The target is a type II toxin-antitoxin system mRNA interferase toxin of the RelE/StbE family, from Spirochaetota.

Target sequence: MTVKKYKINIYPSAEKDLLEIKEYFVNKLKTSPNNLFQKFYDSLDLLEFNPTIHSLVKDTYLNQLGYRMYPIDNFLVFYVIVNDEIQIHRFLYGKRDYLLIL

Starting nanobody binder, numbered sequentially along the chain: QVQLQESGGGLVQAGGSLRLSCTTSGLTSSYYTLSWFRQAPGEEREFVGAIDWLTGTTDYADSVKGRFTISRDNAKNTFYLQMNSLKTEDTAVYYCAATTKYLPSRVSDMDYWGQGTQVTVSS

Backbone model:
Amino acid sequence: MTVKKYKINIYPSAEKDLLEIKEYFVNKLKTSPNNLFQKFYDSLDLLEFNPTIHSLVKDTYLNQLGYRMYPIDNFLVFYVIVNDEIQIHRFLYGKRDYLLIL
Amino acid sequence: QVQLQESGGGLVQAGGSLRLSCTTSGLTSSYYTLSWFRQAPGEEREFVGAIDWLTGTTDYADSVKGRFTISRDNAKNTFYLQMNSLKTEDTAVYYCAATTKYLPSRVSDMDYWGQGTQVTVSS
Repeated sequence: MTVKKYKINIYPSAEKDLLEIKEYFVNKLKTSPNNLFQKFYDSLDLLEFNPTIHSLVKDTYLNQLGYRMYPIDNFLVFYVIVNDEIQIHRFLYGKRDYLLIL
Repeated sequence: QVQLQESGGGLVQAGGSLRLSCTTSGLTSSYYTLSWFRQAPGEEREFVGAIDWLTGTTDYADSVKGRFTISRDNAKNTFYLQMNSLKTEDTAVYYCAATTKYLPSRVSDMDYWGQGTQVTVSS
């Protein structure tokens, strides 16, 4: 039996979010983001084989667009599943109003 | 198909510098870690350093910290190992490698390998 493996696509918007988080950790907090990024990469391994493991966002508009989200520490990862591809759209600090940003 | 190809190896005097290149093709994700390893005759392949492509974060083995620097050129799909203050014990075949794990240092963590380039440091 072949286990289906979904392709992970890190969108430019999520890449930009990650670079801003790195800058914040290094420049403002004076600490390493490595533990956070390790957890993020581990979460992608899980998604590759379990794309629906996280629930759809409850907001009606984002739900209809197919957004799913999950936490890593104080951050939220937002993704959609399109065909055999998992698109990582955003990586946001959890206290931000993601309804205004997405 | 992922392919990695090293270049820039050669003979250099101790205390000198050399820059290795690794050209990548077929990498379809932006979250690869790209690494350098080396293997001296009769020894196991050992970690030299790595760069996370997505974030640009680097890590180095203790034996090369302060002497070696990894950088990347996204436009050329190439990353580099700048080796300064070379010592005879840096003599080895140098390999580039790739994985989707975050900044790992073990040979077993790598998914793809280049064919290697020889670096020889003479006294």

All structures and binding effects described here come from computation rather than measurement.

Q: What do L54I in the binder's CDR2 and P104S in its CDR3 do together?

A: They are expected to enhance affinity, and both are carried forward. I54 lies against the target's I10, E15 and L18, just as leucine does, and position 104 has no lasting contact either way. Elsewhere, binder T55 reaches target L18, and binder K101 forms a salt bridge with target D45. The benefit may be indirect, and neither substitution can take sole credit.

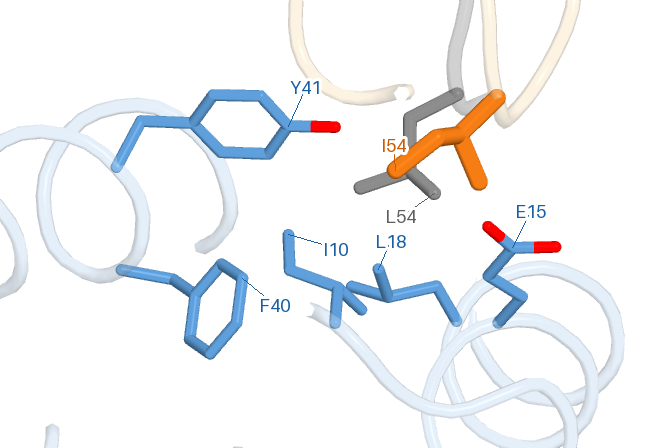
L54I beside target I10, E15, L18, F40 and Y41, with the old side chain gray, the new one orange and target residues blue. The close-ups each come from a single predicted structure, whose polar contacts are dashed; a bond that most other predictions lack is treated as absent in the text.

Q: What about an aromatic ring in CDR3, with L103Y?

A: The calculation strongly disfavors it relative to the best design so far. Leucine only grazes target N34, yet with tyrosine the binder cannot be placed reliably. So slight a contact does not explain the result.

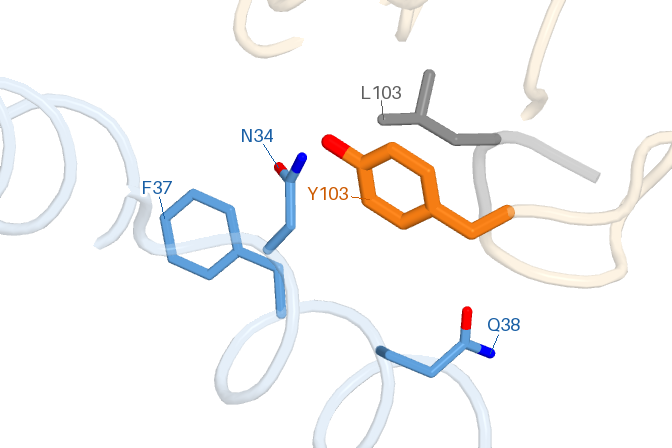
L103Y laid onto the earlier pose, near target N34, F37 and Q38.

Q: Suppose I54L restores the leucine while T57D adds an acid to CDR2?

A: This variant is expected to be a weaker binder. L54 adds target Y41 to its neighbors, and D57 turns a faint contact with target K22 into a salt bridge. However, binder Y31 loses target I10, and binder Y102 loses its hydrogen bond to target N34. Such losses may outweigh the new charge pair.

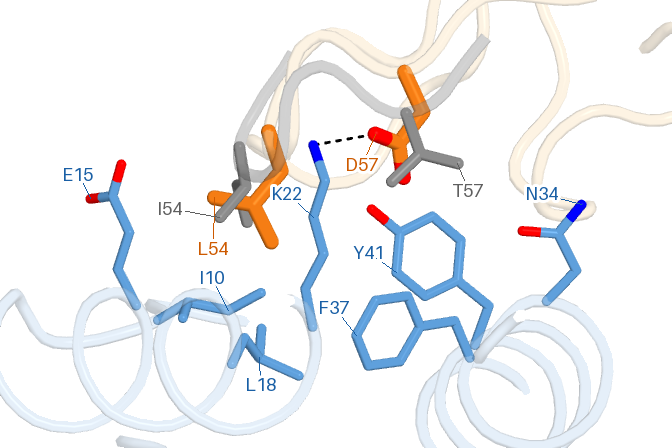
I54L and T57D among target I10, E15, L18, K22, N34 and Y41.

Q: How does T100W in CDR3 fare?

A: It is expected to reduce affinity sharply. Threonine brushes target Y41, whereas tryptophan finds no stable partner, so its large ring probably adds bulk without useful packing.

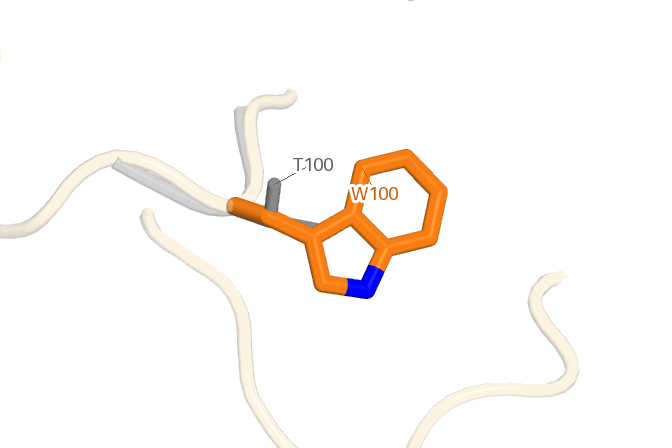
T100W, with no target residue near enough to be drawn.

Q: And T100R, at the same position?

A: The calculation favors this step, and R100 joins the best design so far. In place of threonine's glancing contact, the long, positive side chain makes salt bridges with target D45 and E48. These plausibly outweigh repulsion from the target's nearby K5. Binder T57 also gains a hydrogen bond to target K22.

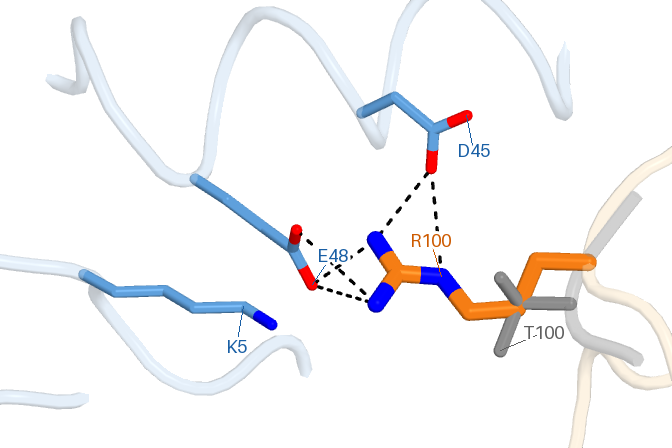
T100R with target K5, D45 and E48.

Q: What follows from S29E in CDR1 with T55G in CDR2?

A: A much weaker binder is expected. Serine skims target I8, while E29 puts a negative charge near target E48. T55 rests against target F37 and has a backbone hydrogen bond with target K22, and glycine keeps neither. Repulsion, lost packing or both could be responsible.

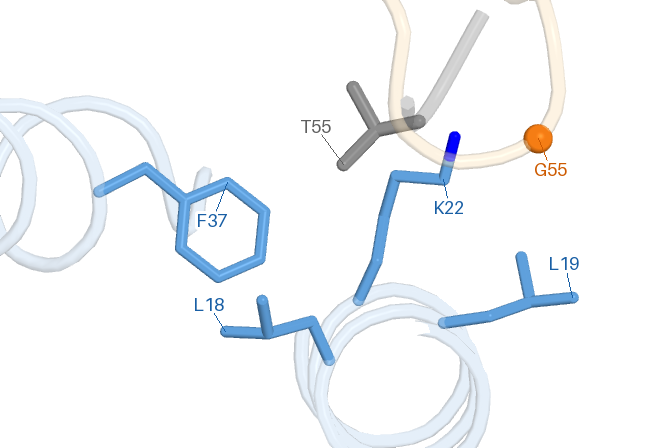
T55G near target L18, L19, K22 and F37.

Q: What if S29V accompanies D52E in CDR2?

A: The pair is strongly disfavored by the calculation. V29 has no persistent contact, while E52 preserves aspartate's hydrogen bond and packing with target Y41. Binder Y31, though, loses its packing with that tyrosine and its hydrogen bond to target E48. The longer acid may shift its neighbors, but this step does not isolate it.

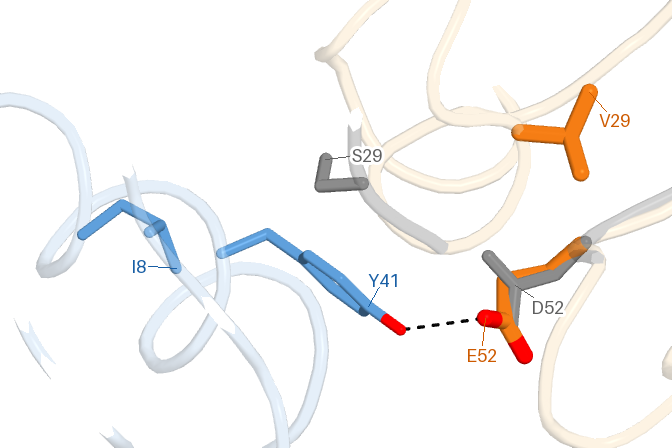
D52E and S29V with target I8 and Y41.

Q: What does Y102D do in CDR3?

A: It is expected to lower affinity greatly. The tyrosine spreads across target N34, F37, Q38 and Y41 and hydrogen-bonds to N34. With aspartate, no dependable binding arrangement emerges, probably because a short acid cannot cover this partly aromatic helix face.

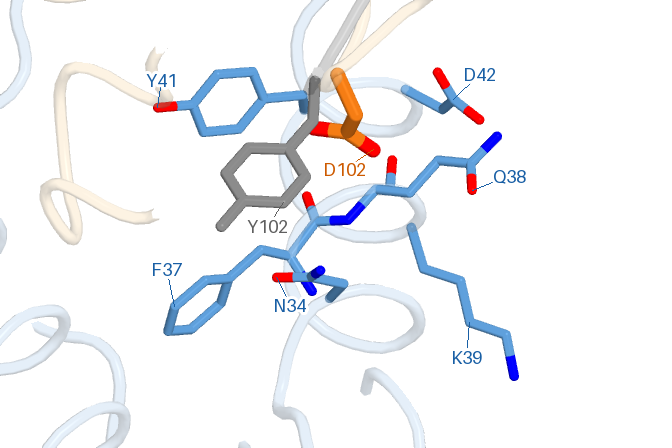
Y102D laid onto the earlier pose, near target N34, F37, Q38, Y41 and D42.

Q: How does the neutral counterpart, Y102N, compare with the best design so far?

A: It too is expected to be a far weaker binder. Asparagine can form hydrogen bonds, yet the binder's placement is again uncertain. This suggests that losing the ring matters, whatever the charge.

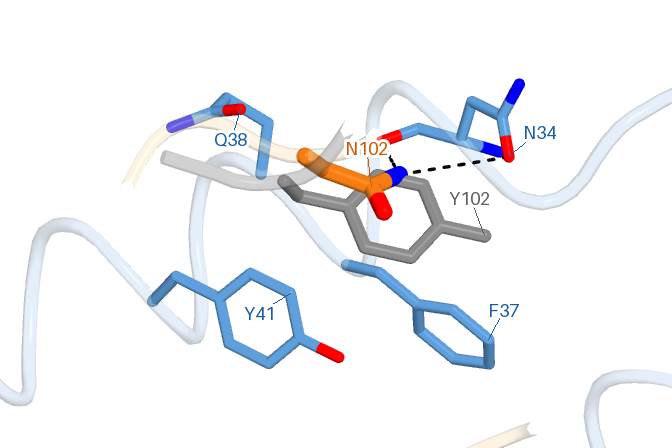
Y102N with target N34, F37, Q38 and Y41.

Q: What happens when R100S shortens the CDR3 arginine?

A: Predicted affinity is about unchanged, and R100 stays. Serine trades the salt bridges for a hydrogen bond to target D45 and avoids the like charge of target K5. Binder S29 also gains a hydrogen bond to the backbone of target I8. A positive charge at position 100 therefore seems dispensable.

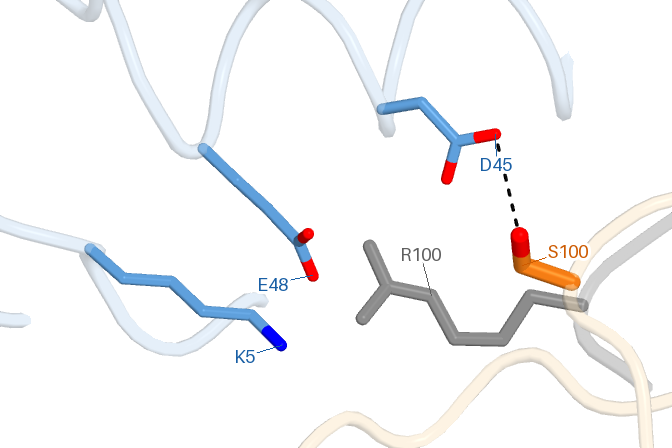
R100S beside target K5, D45 and E48.

Q: What about T55S together with R100V?

A: The calculation disfavors them heavily, and the complex cannot be modelled with confidence. Serine lacks the methyl group that may help T55 meet target F37, and valine offers no polar group to target D45 or E48. Their effects cannot be separated.

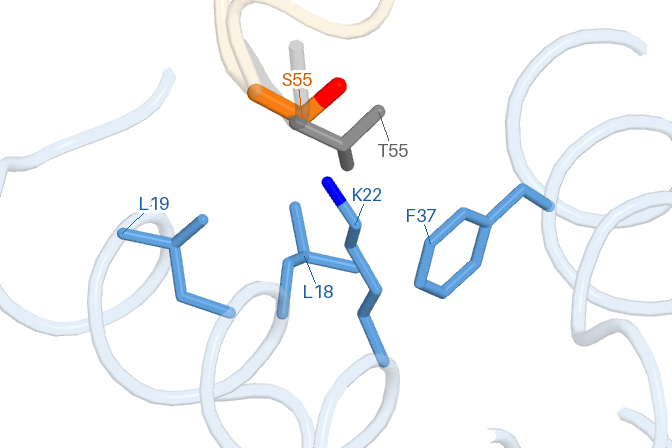
T55S with target L18, L19, K22 and F37.

Q: Suppose T57Y puts a ring into CDR2?

A: Affinity is expected to fall steeply. Tyrosine lies against target K22, P33 and N34 but gives up threonine's hydrogen bond to K22. That polar contact may be worth more here than the added surface.

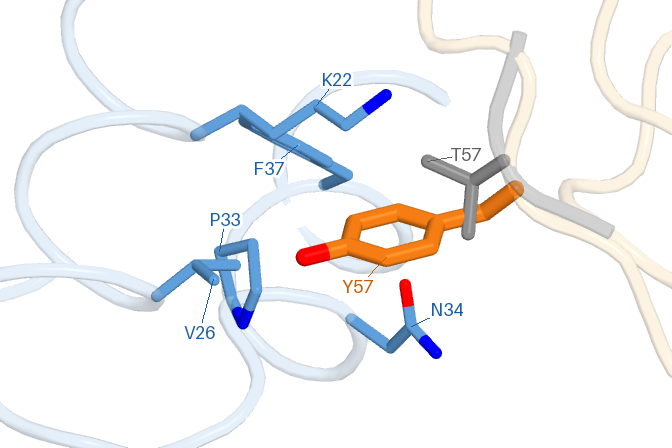
T57Y near target K22, V26, P33, N34 and F37.

Q: How does S29E fare alongside R100Q?

A: The combination is expected to reduce affinity. E29 only skirts target K7 and I8, and Q100 replaces arginine's salt bridges with nothing lasting. New hydrogen bonds from binder T28 and S30 to target K7 and I10 apparently do not compensate.

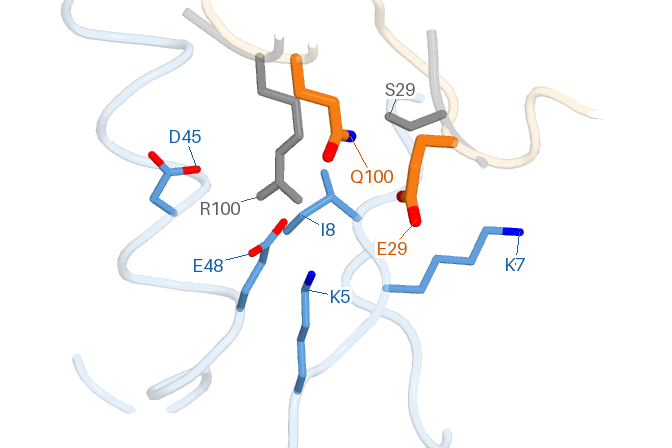
R100Q and S29E with target K5, K7, I8, D45 and E48.

Q: What does removing a methyl group with T57S do?

A: The result is expected to be a stronger binder, and S57 is carried forward. Serine keeps the hydrogen bond to target K22, while binder Y31 loses one to target E48. The contacts do not explain the gain, though a smaller side chain may fit more easily.

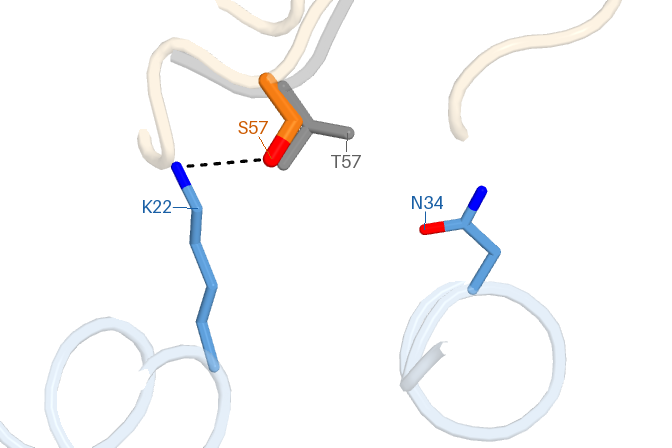
T57S beside target K22 and N34.

Q: What comes of Y32F in CDR1 with T55D in CDR2?

A: This step is strongly disfavored by the calculation. F32 loses tyrosine's light touch on target Y41. D55 retains the backbone hydrogen bond with target K22 and leans against that lysine, but leaves target F37. Losing this nonpolar contact may contribute.

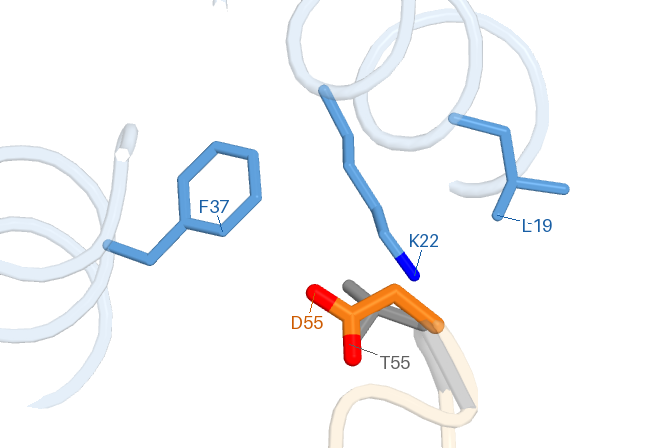
T55D with target L19, K22 and F37.

Q: What if two binder tyrosines change at once, through Y31F in CDR1 and Y102R in CDR3?

A: A large drop in affinity is expected, and no reliable complex is predicted. Y31 nestles among target I8, I10, Y41 and L44 and hydrogen-bonds to target D45; phenylalanine keeps the ring but lacks the hydroxyl. Arginine replaces the ring lying along target F37 and Y41 with a flexible, charged chain. Either substitution could matter.

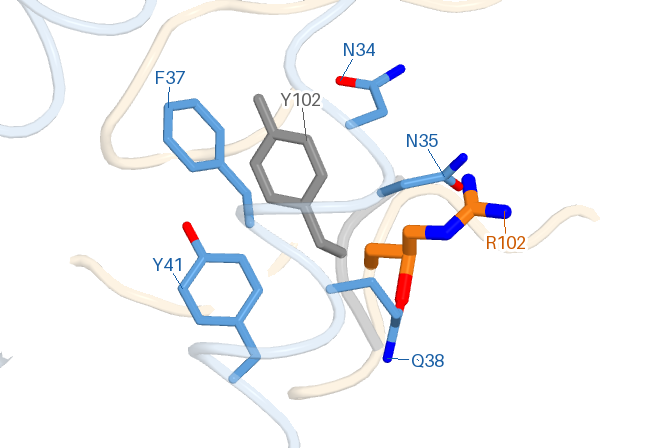
Y102R near target N34, N35, F37, Q38 and Y41.

Q: How about S57W with L103T?

A: This design is expected to be a much weaker binder. Tryptophan presses against target K22 without serine's hydrogen bond, while T103, like leucine, hardly reaches target N34. The resemblance to T57Y points to bulk at position 57, although L103T may share the blame.

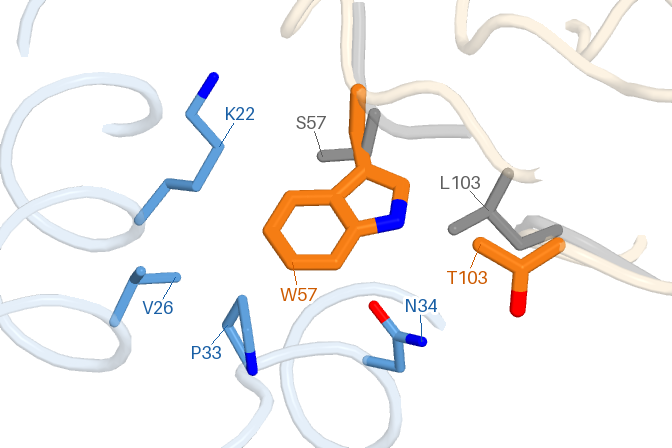
S57W and L103T with target K22, V26, P33 and N34.

Q: What do T55V and R100K do together?

A: The calculation disfavors them by a wide margin. Lysine preserves the salt bridges to target D45 and E48. Valine, though shaped like threonine, settles against target L18, L19 and K22, losing both the backbone hydrogen bond and target F37. That makes T55V the likelier cause, without proving it.

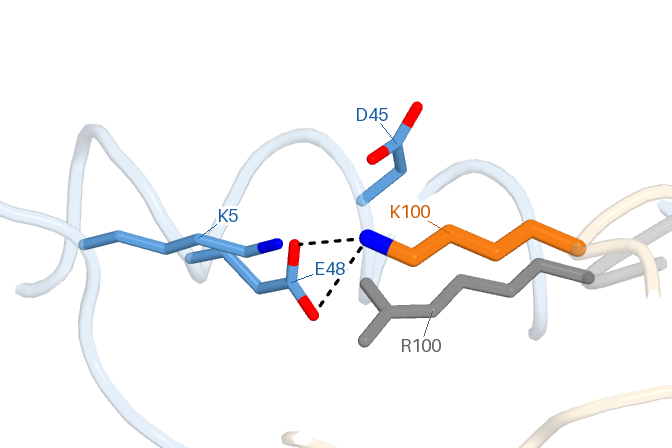
R100K beside target K5, D45 and E48.

Q: What happens when D52K reverses a charge in CDR2?

A: It is expected to cut affinity substantially. Aspartate sits against target Y41 and hydrogen-bonds to it, whereas lysine holds no contact. Binder K101 also loses a salt bridge to target D42, suggesting that the disturbance spreads.

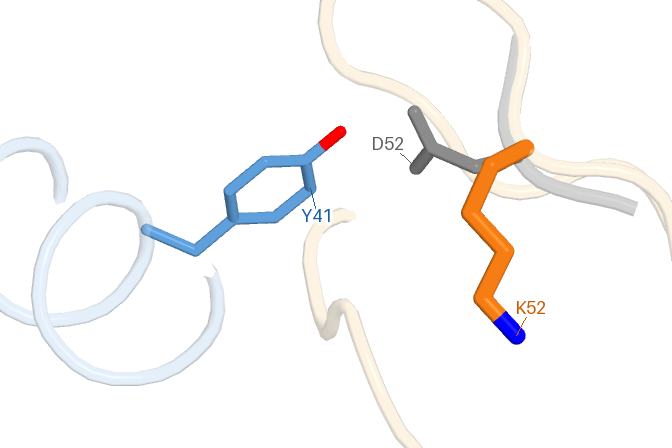
D52K with target Y41.

The best design overall carries L54I, T57S, T100R and P104S, and is expected to be a far stronger binder than the starting nanobody.

Final sequence: QVQLQESGGGLVQAGGSLRLSCTTSGLTSSYYTLSWFRQAPGEEREFVGAIDWITGSTDYADSVKGRFTISRDNAKNTFYLQMNSLKTEDTAVYYCAATRKYLSSRVSDMDYWGQGTQVTVSS

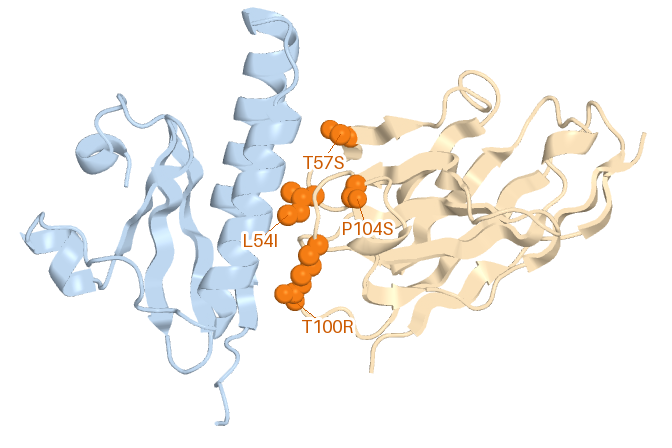
The whole final complex, with the target pale blue, the binder pale orange and side chains that differ from the start as orange spheres.

For this target, the predictions favor a binder built around two tyrosines: Y31 among target I8, I10, Y41 and L44, and Y102 along target N34, F37, Q38 and Y41. In CDR2 they favor a short acid at 52 for target Y41, an aliphatic side chain at 54 near target L18, threonine at 55 for target K22 and F37, and a small hydrogen-bonding residue at 57 for K22. Binder position 100 does best with a polar group that reaches target D45, with arginine and serine about equal. Binder S30 and K101 add polar links to target E15 and D42.

The predictions argue against removing the binder's ring at 102, placing lysine at 52, or introducing large aromatics at 57, 100 or 103. Every replacement of T55 is also disfavored, though always in company with another substitution.